# Editing a nanobody against an OsmC/Ohr family protein

Target, an OsmC/Ohr family protein from Bacteria candidate phyla: MTKKVEVEWKEDLRFFSKKGEYEIVMNSSKDEEVMKNNFSPMELLLVSLAGCTGMDVISILKKMRQDVKNFKVTVTGERADEHPKIYTRINIHYHFEGSGIEKDKVERAIELSYNKYCSVSAMLKKSSDMSYTYEIKSI

Starting nanobody (VHH): QVQLVESGGGLVQPRGSLRLSCAASGFTISNAIASWYRQAPGKEREMVSTILDDGTIFNYSDSVKGRFTISRDNAKNTVYLHMNSLKPEDTAVYYCNAYGFGGEPWGQGTQVTVSS

The predicted pose of the binder on its target:
Amino acid sequence: MTKKVEVEWKEDLRFFSKKGEYEIVMNSSKDEEVMKNNFSPMELLLVSLAGCTGMDVISILKKMRQDVKNFKVTVTGERADEHPKIYTRINIHYHFEGSGIEKDKVERAIELSYNKYCSVSAMLKKSSDMSYTYEIKSI
Amino acid sequence: QVQLVESGGGLVQPRGSLRLSCAASGFTISNAIASWYRQAPGKEREMVSTILDDGTIFNYSDSVKGRFTISRDNAKNTVYLHMNSLKPEDTAVYYCNAYGFGGEPWGQGTQVTVSS
């Protein structure tokens, strides 16, 4: 099944992609105030990774009877100095909050996403040195 | 195409037993996380049991613990729910589900009715 997205130019380096009544806006600007409120295309790759693996991990933990109250995924990437400045290192950091969350269950859920189910991870691993870390806060 | 088909439901007397089957086609069930759910009339669908790809099992309701057992036969590409000591409150449509292959395929369900 072929998936199709369209990204349309608006002005300068502002582009958008619509799906139904929602849109994703992206930009690239030297103006830091502009970039505070806009994702760059490279940042959207990190957002996509965080979302994909986040969906895996929270779904698998629910099936493993882990009662996660709060969950956040932070992805950081370092880019090459040489053009085309690809990500060369990416870290995925998972933050869990809850009561009775078991370390071995968290590690298993992350491993399943990272090694088996997350397509975005599988794609980015081919061009970046990827790693993951996590922390569990008891509440 | 990816498909799950439930079977084995029917009418049973209290304290009876049934084995539900969930046959997978278009993918290998041993690579997925498989679950059984049930939905009684007018109620929300609830998790019954899950088997991970490594065979680890979870049961979600104290009322079914010790009575229902999930299992998997990799050679037949099929997941089972073995139901014993059935009670009228177990009456529901039972659905199987798989995670790990893009989206989360569901079967059409199989009706289990335990007479009162």

The site is mostly helical and rich in basic side chains. In the starting model, target K63 is surrounded by nanobody residues: S35, Y37 and N97 hydrogen-bond to it, and E104 pairs with its charge. In CDR2, D53 forms salt bridges with target R108 and K116, and D54 with R108. In CDR3, Y99 lies against target D56, S59 and I60.

Numbering is sequential along each chain and follows no antibody scheme. All structures here are modeled, so every effect on binding is a prediction, not a measurement. Each mutant is built on and compared with the baseline, the best design up to that point.

## Y99D

Y99D in CDR3 is predicted to be severely damaging. The tyrosine hydrogen-bonds to target D56 and covers S59 and I60, whereas the mutant has no reliable pose. Losing the ring and placing a carboxylate beside target D56 probably both hurt. Y99 stays.

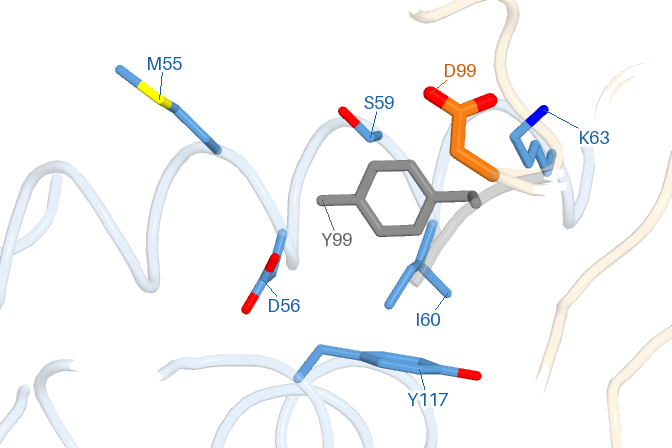
Y99D laid onto the baseline pose, with the old side chain gray, the new one orange and target residues, including D56, S59 and I60, blue. Throughout, dashed lines are the polar contacts of just the one model drawn; only those that persist from model to model count as bonds in the text.

## D53M and D54W

With D53M and D54W in CDR2, computed binding goes down sharply. Hydrophobic side chains cannot replace the aspartates' salt bridges to target R108 and K116, and the complex is no longer modeled with confidence. Lost charge or added bulk at either position could be responsible. Neither edit is kept.

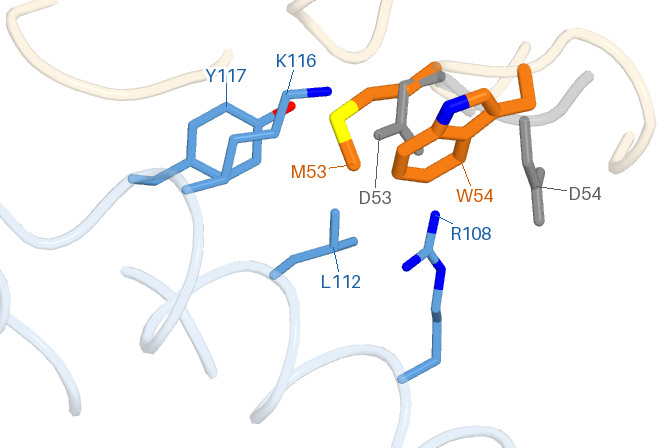
D53M and D54W laid onto the baseline pose, near target R108, L112, K116 and Y117.

## F58Y

F58Y in CDR2 is predicted to boost binding. Both rings rest against target M64 and K105. A hydroxyl may suit this partly polar surface, but it makes no identified hydrogen bond, so the contacts leave the gain unexplained. This mutant becomes the baseline.

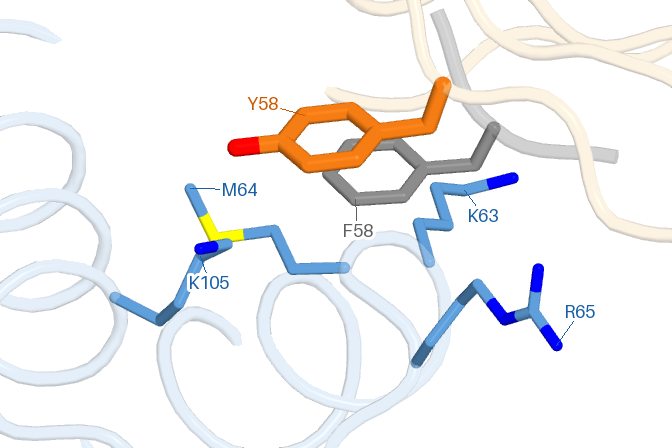
F58Y with target K63, M64, R65 and K105.

## L52Y and D54E

The mutant carrying L52Y and D54E in CDR2 is a poorer predicted binder. Y52 sits against target M64, which leucine only grazes, but E54 loses the salt bridge to target R108. Nearby, nanobody Y58 leaves target K105, and the hydrogen bonds of N59 and Y60 in the nanobody are rearranged or lost. Glutamate may be too long to position its charge well, though the larger ring at 52 could also disturb the loop. The baseline stands.

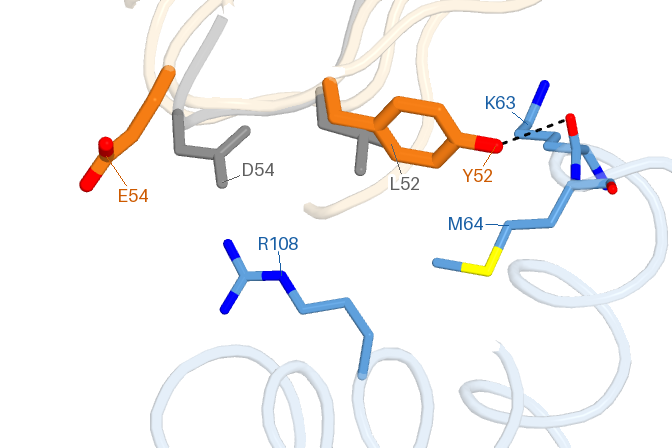
L52Y and D54E with target K63, M64 and R108.

## G100I

G100I in CDR3 is predicted to diminish binding. Like glycine, isoleucine only brushes target Y117. Its neighbor Y99 gains contact with that ring but loses a hydrogen bond to the backbone of target M55. Glycine may permit a loop shape that a branched residue resists, and it is retained.

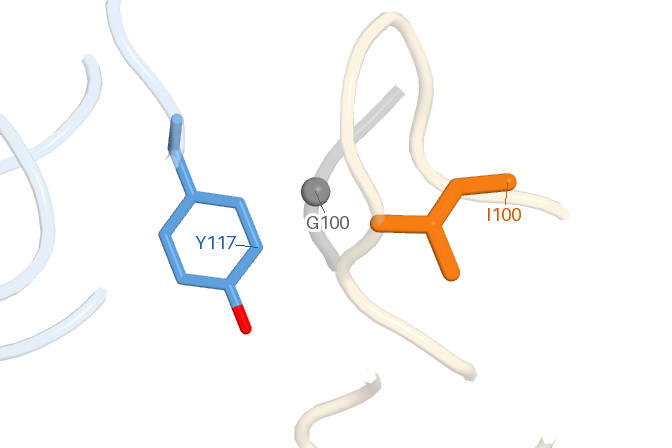
G100I beside target Y117.

## S35D and Y99F

Together, S35D in CDR1 and Y99F in CDR3 are predicted to be tolerated, with little net change. D35 turns a hydrogen bond to target K63 into a salt bridge, while nanobody N97 and E104 lose their bonds to that lysine. F99 gives up the hydrogen bonds to target M55 and D56, but keeps the ring's packing and extends it to target K63 and Y117. Gains and losses may cancel, and the contrast with Y99D suggests that the ring matters more than its hydroxyl. The pair is not adopted.

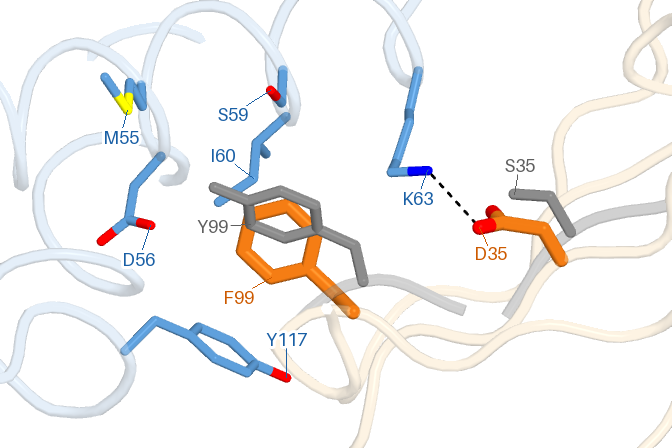
S35D and Y99F with target residues including D56, I60, K63 and Y117.

## N31P and D53N

Combining N31P in CDR1 with D53N in CDR2 gives a design that is inferior by the score. P31 keeps the backbone hydrogen bond to target Y117 but no longer leans on target K116. Neutral N53 loses the salt bridges to target R108 and K116 and makes only glancing contacts. Both edits loosen the hold on the same lysine, so either may contribute. Both are dropped.

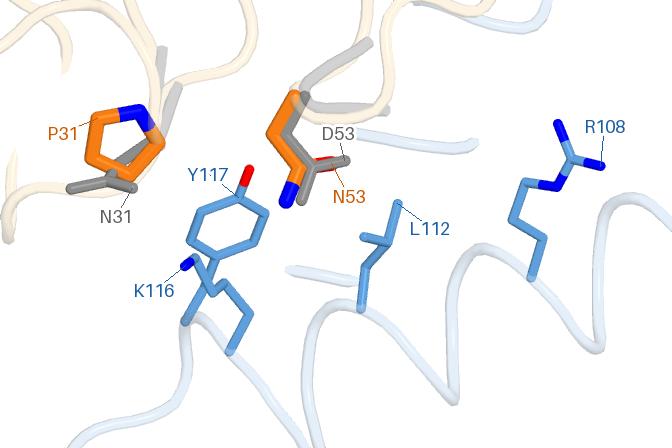
N31P and D53N with target R108, L112, K116 and Y117.

## T50G and D53V

T50G and D53V in CDR2 are predicted to diminish binding greatly. In the baseline, T50 scarcely meets target K63, while D53 pairs with target R108 and K116. The mutant cannot be placed reliably. Valine removes the charge and glycine may loosen the strand leading into the loop, but the two effects cannot be separated. The baseline is unchanged.

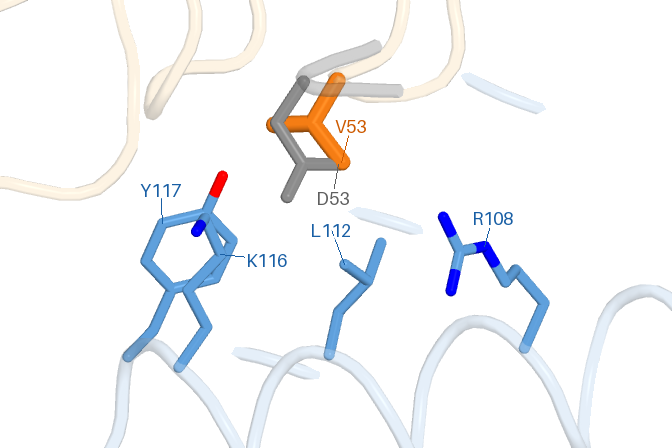
D53V with target R108, L112, K116 and Y117.

## D54E and Y58F

Computed binding goes down with D54E and Y58F in CDR2. E54 again fails to hold target R108, and F58 lacks the tyrosine's steady contact with target M64 and K105. Undoing the favorable F58Y plausibly explains part of the decline, while the repeated loss of the salt bridge suggests that length matters at position 54. D54 and Y58 remain.

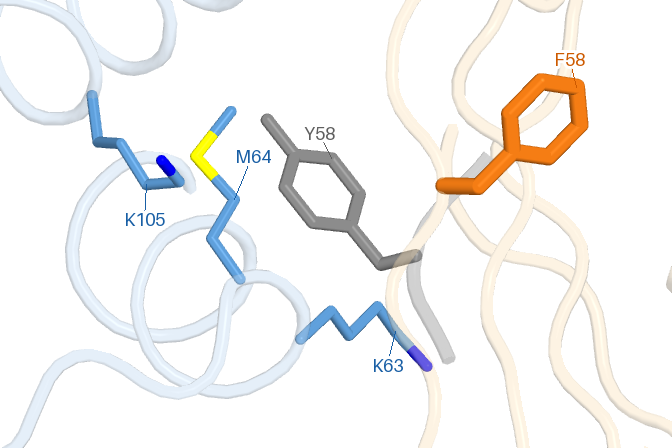
Y58F with target K63, M64 and K105.

## T50D and G100D

Introducing T50D in CDR2 and G100D in CDR3 makes a far poorer predicted binder. The original residues make only faint contact, T50 with target K63 and G100 with target Y117, and the mutant has no dependable pose. Even at a basic site, carboxylates may be costly if they shed water without finding a well-placed partner. Losing glycine could also matter. Neither edit goes forward.

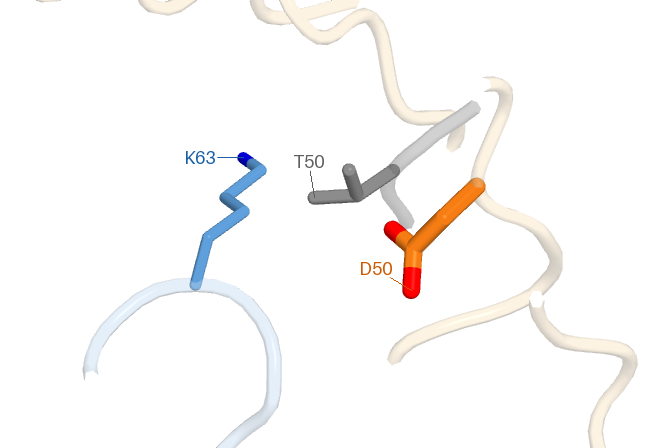
T50D beside target K63.

## L52M and D53S

L52M with D53S in CDR2 leaves computed binding about level. M52 settles against target M64 more fully than leucine does, while S53 gives up the salt bridges and merely skims target R108, L112, K116 and Y117. The charge at 53 therefore appears dispensable in this setting, perhaps because serine is small and polar and the methionine compensates. The baseline keeps L52 and D53.

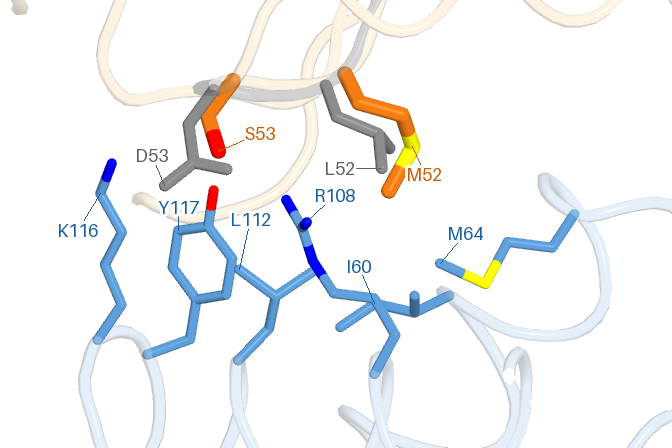
L52M and D53S with target residues including M64, R108 and K116.

## D53K

On its own, D53K in CDR2 is far inferior by the score. An acid paired with target R108 and K116 becomes a long, positive side chain, and no convincing complex emerges. Charge repulsion is the likely cause, possibly along with crowding. D53 stays.

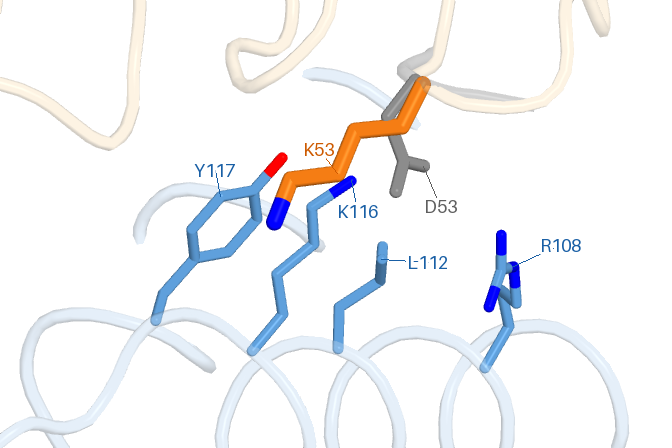
D53K laid onto the baseline pose, near target R108, L112, K116 and Y117.

## D53N and Y58D

The CDR2 pair D53N and Y58D is predicted to be damaging. D58 gains a salt bridge to target K105 but gives up the ring's contact with target M64, and N53 again loses the bridges to target R108 and K116. The new ion pair, even with added contacts from nanobody M47, T50 and L52, apparently does not cover the losses. The pair is discarded.

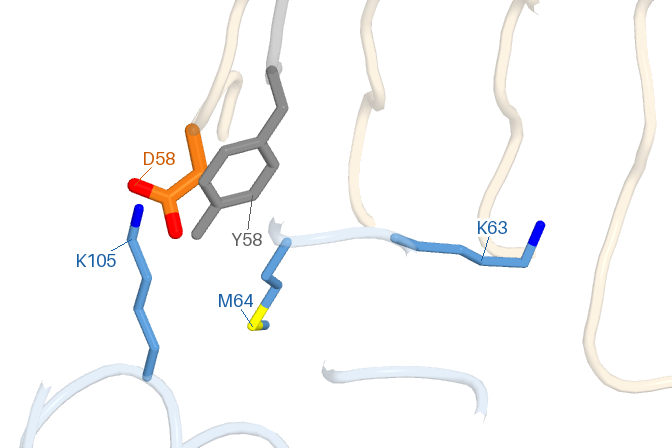
Y58D with target K63, M64 and K105.

## S35F and G100T

S35F in CDR1 plus G100T in CDR3 yields a much poorer predicted binder. Phenylalanine cannot reproduce serine's hydrogen bond to target K63 and may crowd the polar groups around it. Threonine, like isoleucine earlier, puts a branched residue in place of the glycine near target Y117. With no trustworthy pose, both explanations are tentative. The baseline holds.

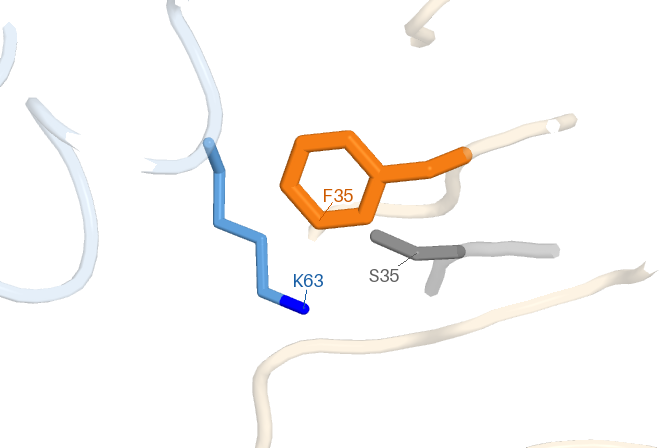
S35F beside target K63.

## I57S and F101G

With I57S in CDR2 and F101G in CDR3, computed binding goes up sharply. Neither original residue has a steady target contact, nor does G101, and S57 only grazes target R108. The gains appear in the framework, where M47 and V48 form backbone hydrogen bonds to target R65 and M47 also nestles against it. Meanwhile, nanobody Y58 leaves target M64 and K105, and nanobody I33 leaves target Y117.

Trimming two hydrophobic side chains may let the nanobody seat differently, but neither edit can be credited alone. Both join F58Y in the new baseline.

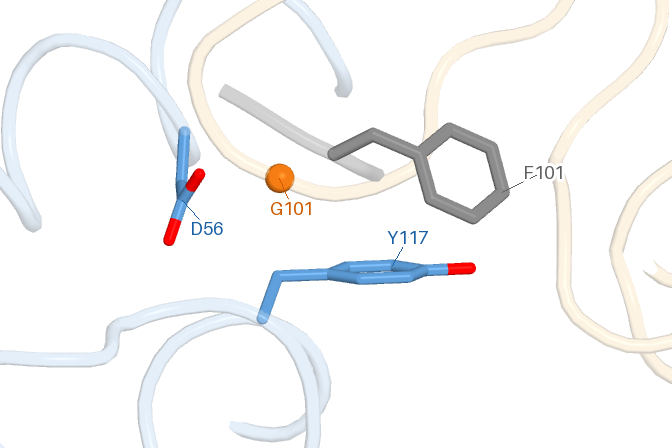
F101G with target D56 and Y117.

## A34M

A34M in CDR1 is predicted to be tolerated, with no clear benefit. Neither side chain makes lasting contact with the target. Nanobody N31 gains a hydrogen bond to target K116, while nanobody I33 and S35 lose their contacts with target K63. These indirect shifts may offset each other, and A34 is retained.

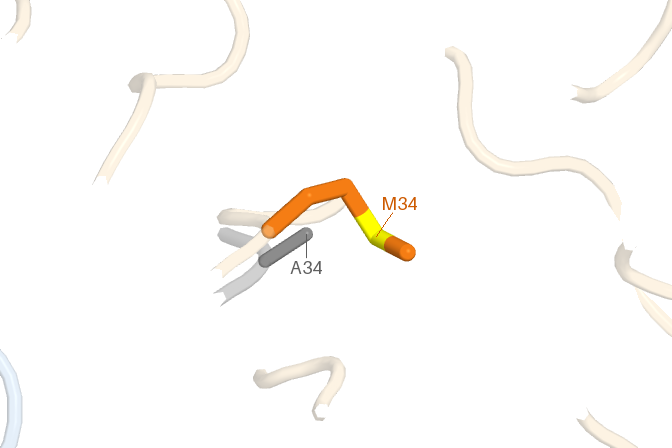
A34M, with no target residue close enough to be drawn.

## The design with I57S, F58Y and F101G

The best design overall carries I57S, F58Y and F101G. It is a far better predicted binder than the starting nanobody, and its interface is modeled with confidence.

Final sequence: QVQLVESGGGLVQPRGSLRLSCAASGFTISNAIASWYRQAPGKEREMVSTILDDGTSYNYSDSVKGRFTISRDNAKNTVYLHMNSLKPEDTAVYYCNAYGGGGEPWGQGTQVTVSS

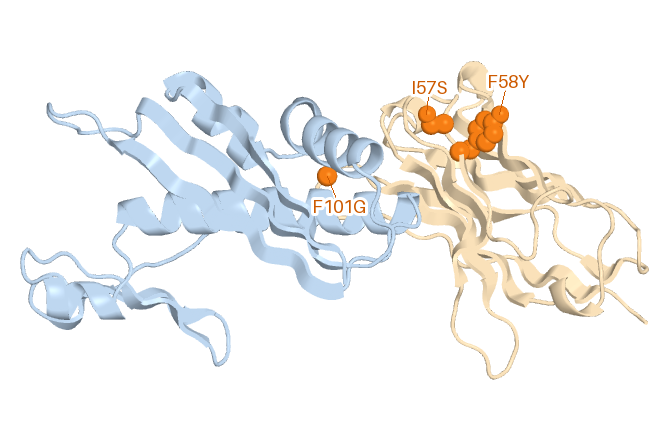
The final complex, with the target pale blue, the nanobody pale orange and the I57S, F58Y and F101G positions as orange spheres.

## What the predictions favor

The predictions favor a polar pocket around target K63, formed by nanobody S35, Y37, N97 and E104 and flanked by I33 and M47. Next to it, target R65 is held by nanobody N59 and the backbones of M47 and V48, so the framework carries part of the interface. Position 99 calls for an aromatic ring across target D56, S59 and I60. Tyrosine serves, as does phenylalanine when paired with S35D.

Short acidic side chains suit the target's R108 and K116, which pair with nanobody D54 and D53 respectively in the final model. Nanobody N31 adds backbone hydrogen bonds to target K116 and Y117, and nanobody L52 supplies hydrophobic contact with target M64. Serine at 53 is tolerated alongside L52M.

Small residues at nanobody positions 57 and 101 are favored as a pair, although they hardly touch the target. Tyrosine is preferred to phenylalanine at 58, a comparison made only before that pair is introduced.

The clearest things to avoid in the nanobody are a positive charge at 53, aspartate at 99 and isoleucine in place of G100, each predicted to be damaging alone. Evidence from paired edits is less certain, but argues against other replacements for G100, bulk at 35, asparagine or hydrophobic residues at 53, larger residues at 54, and glycine or aspartate at 50.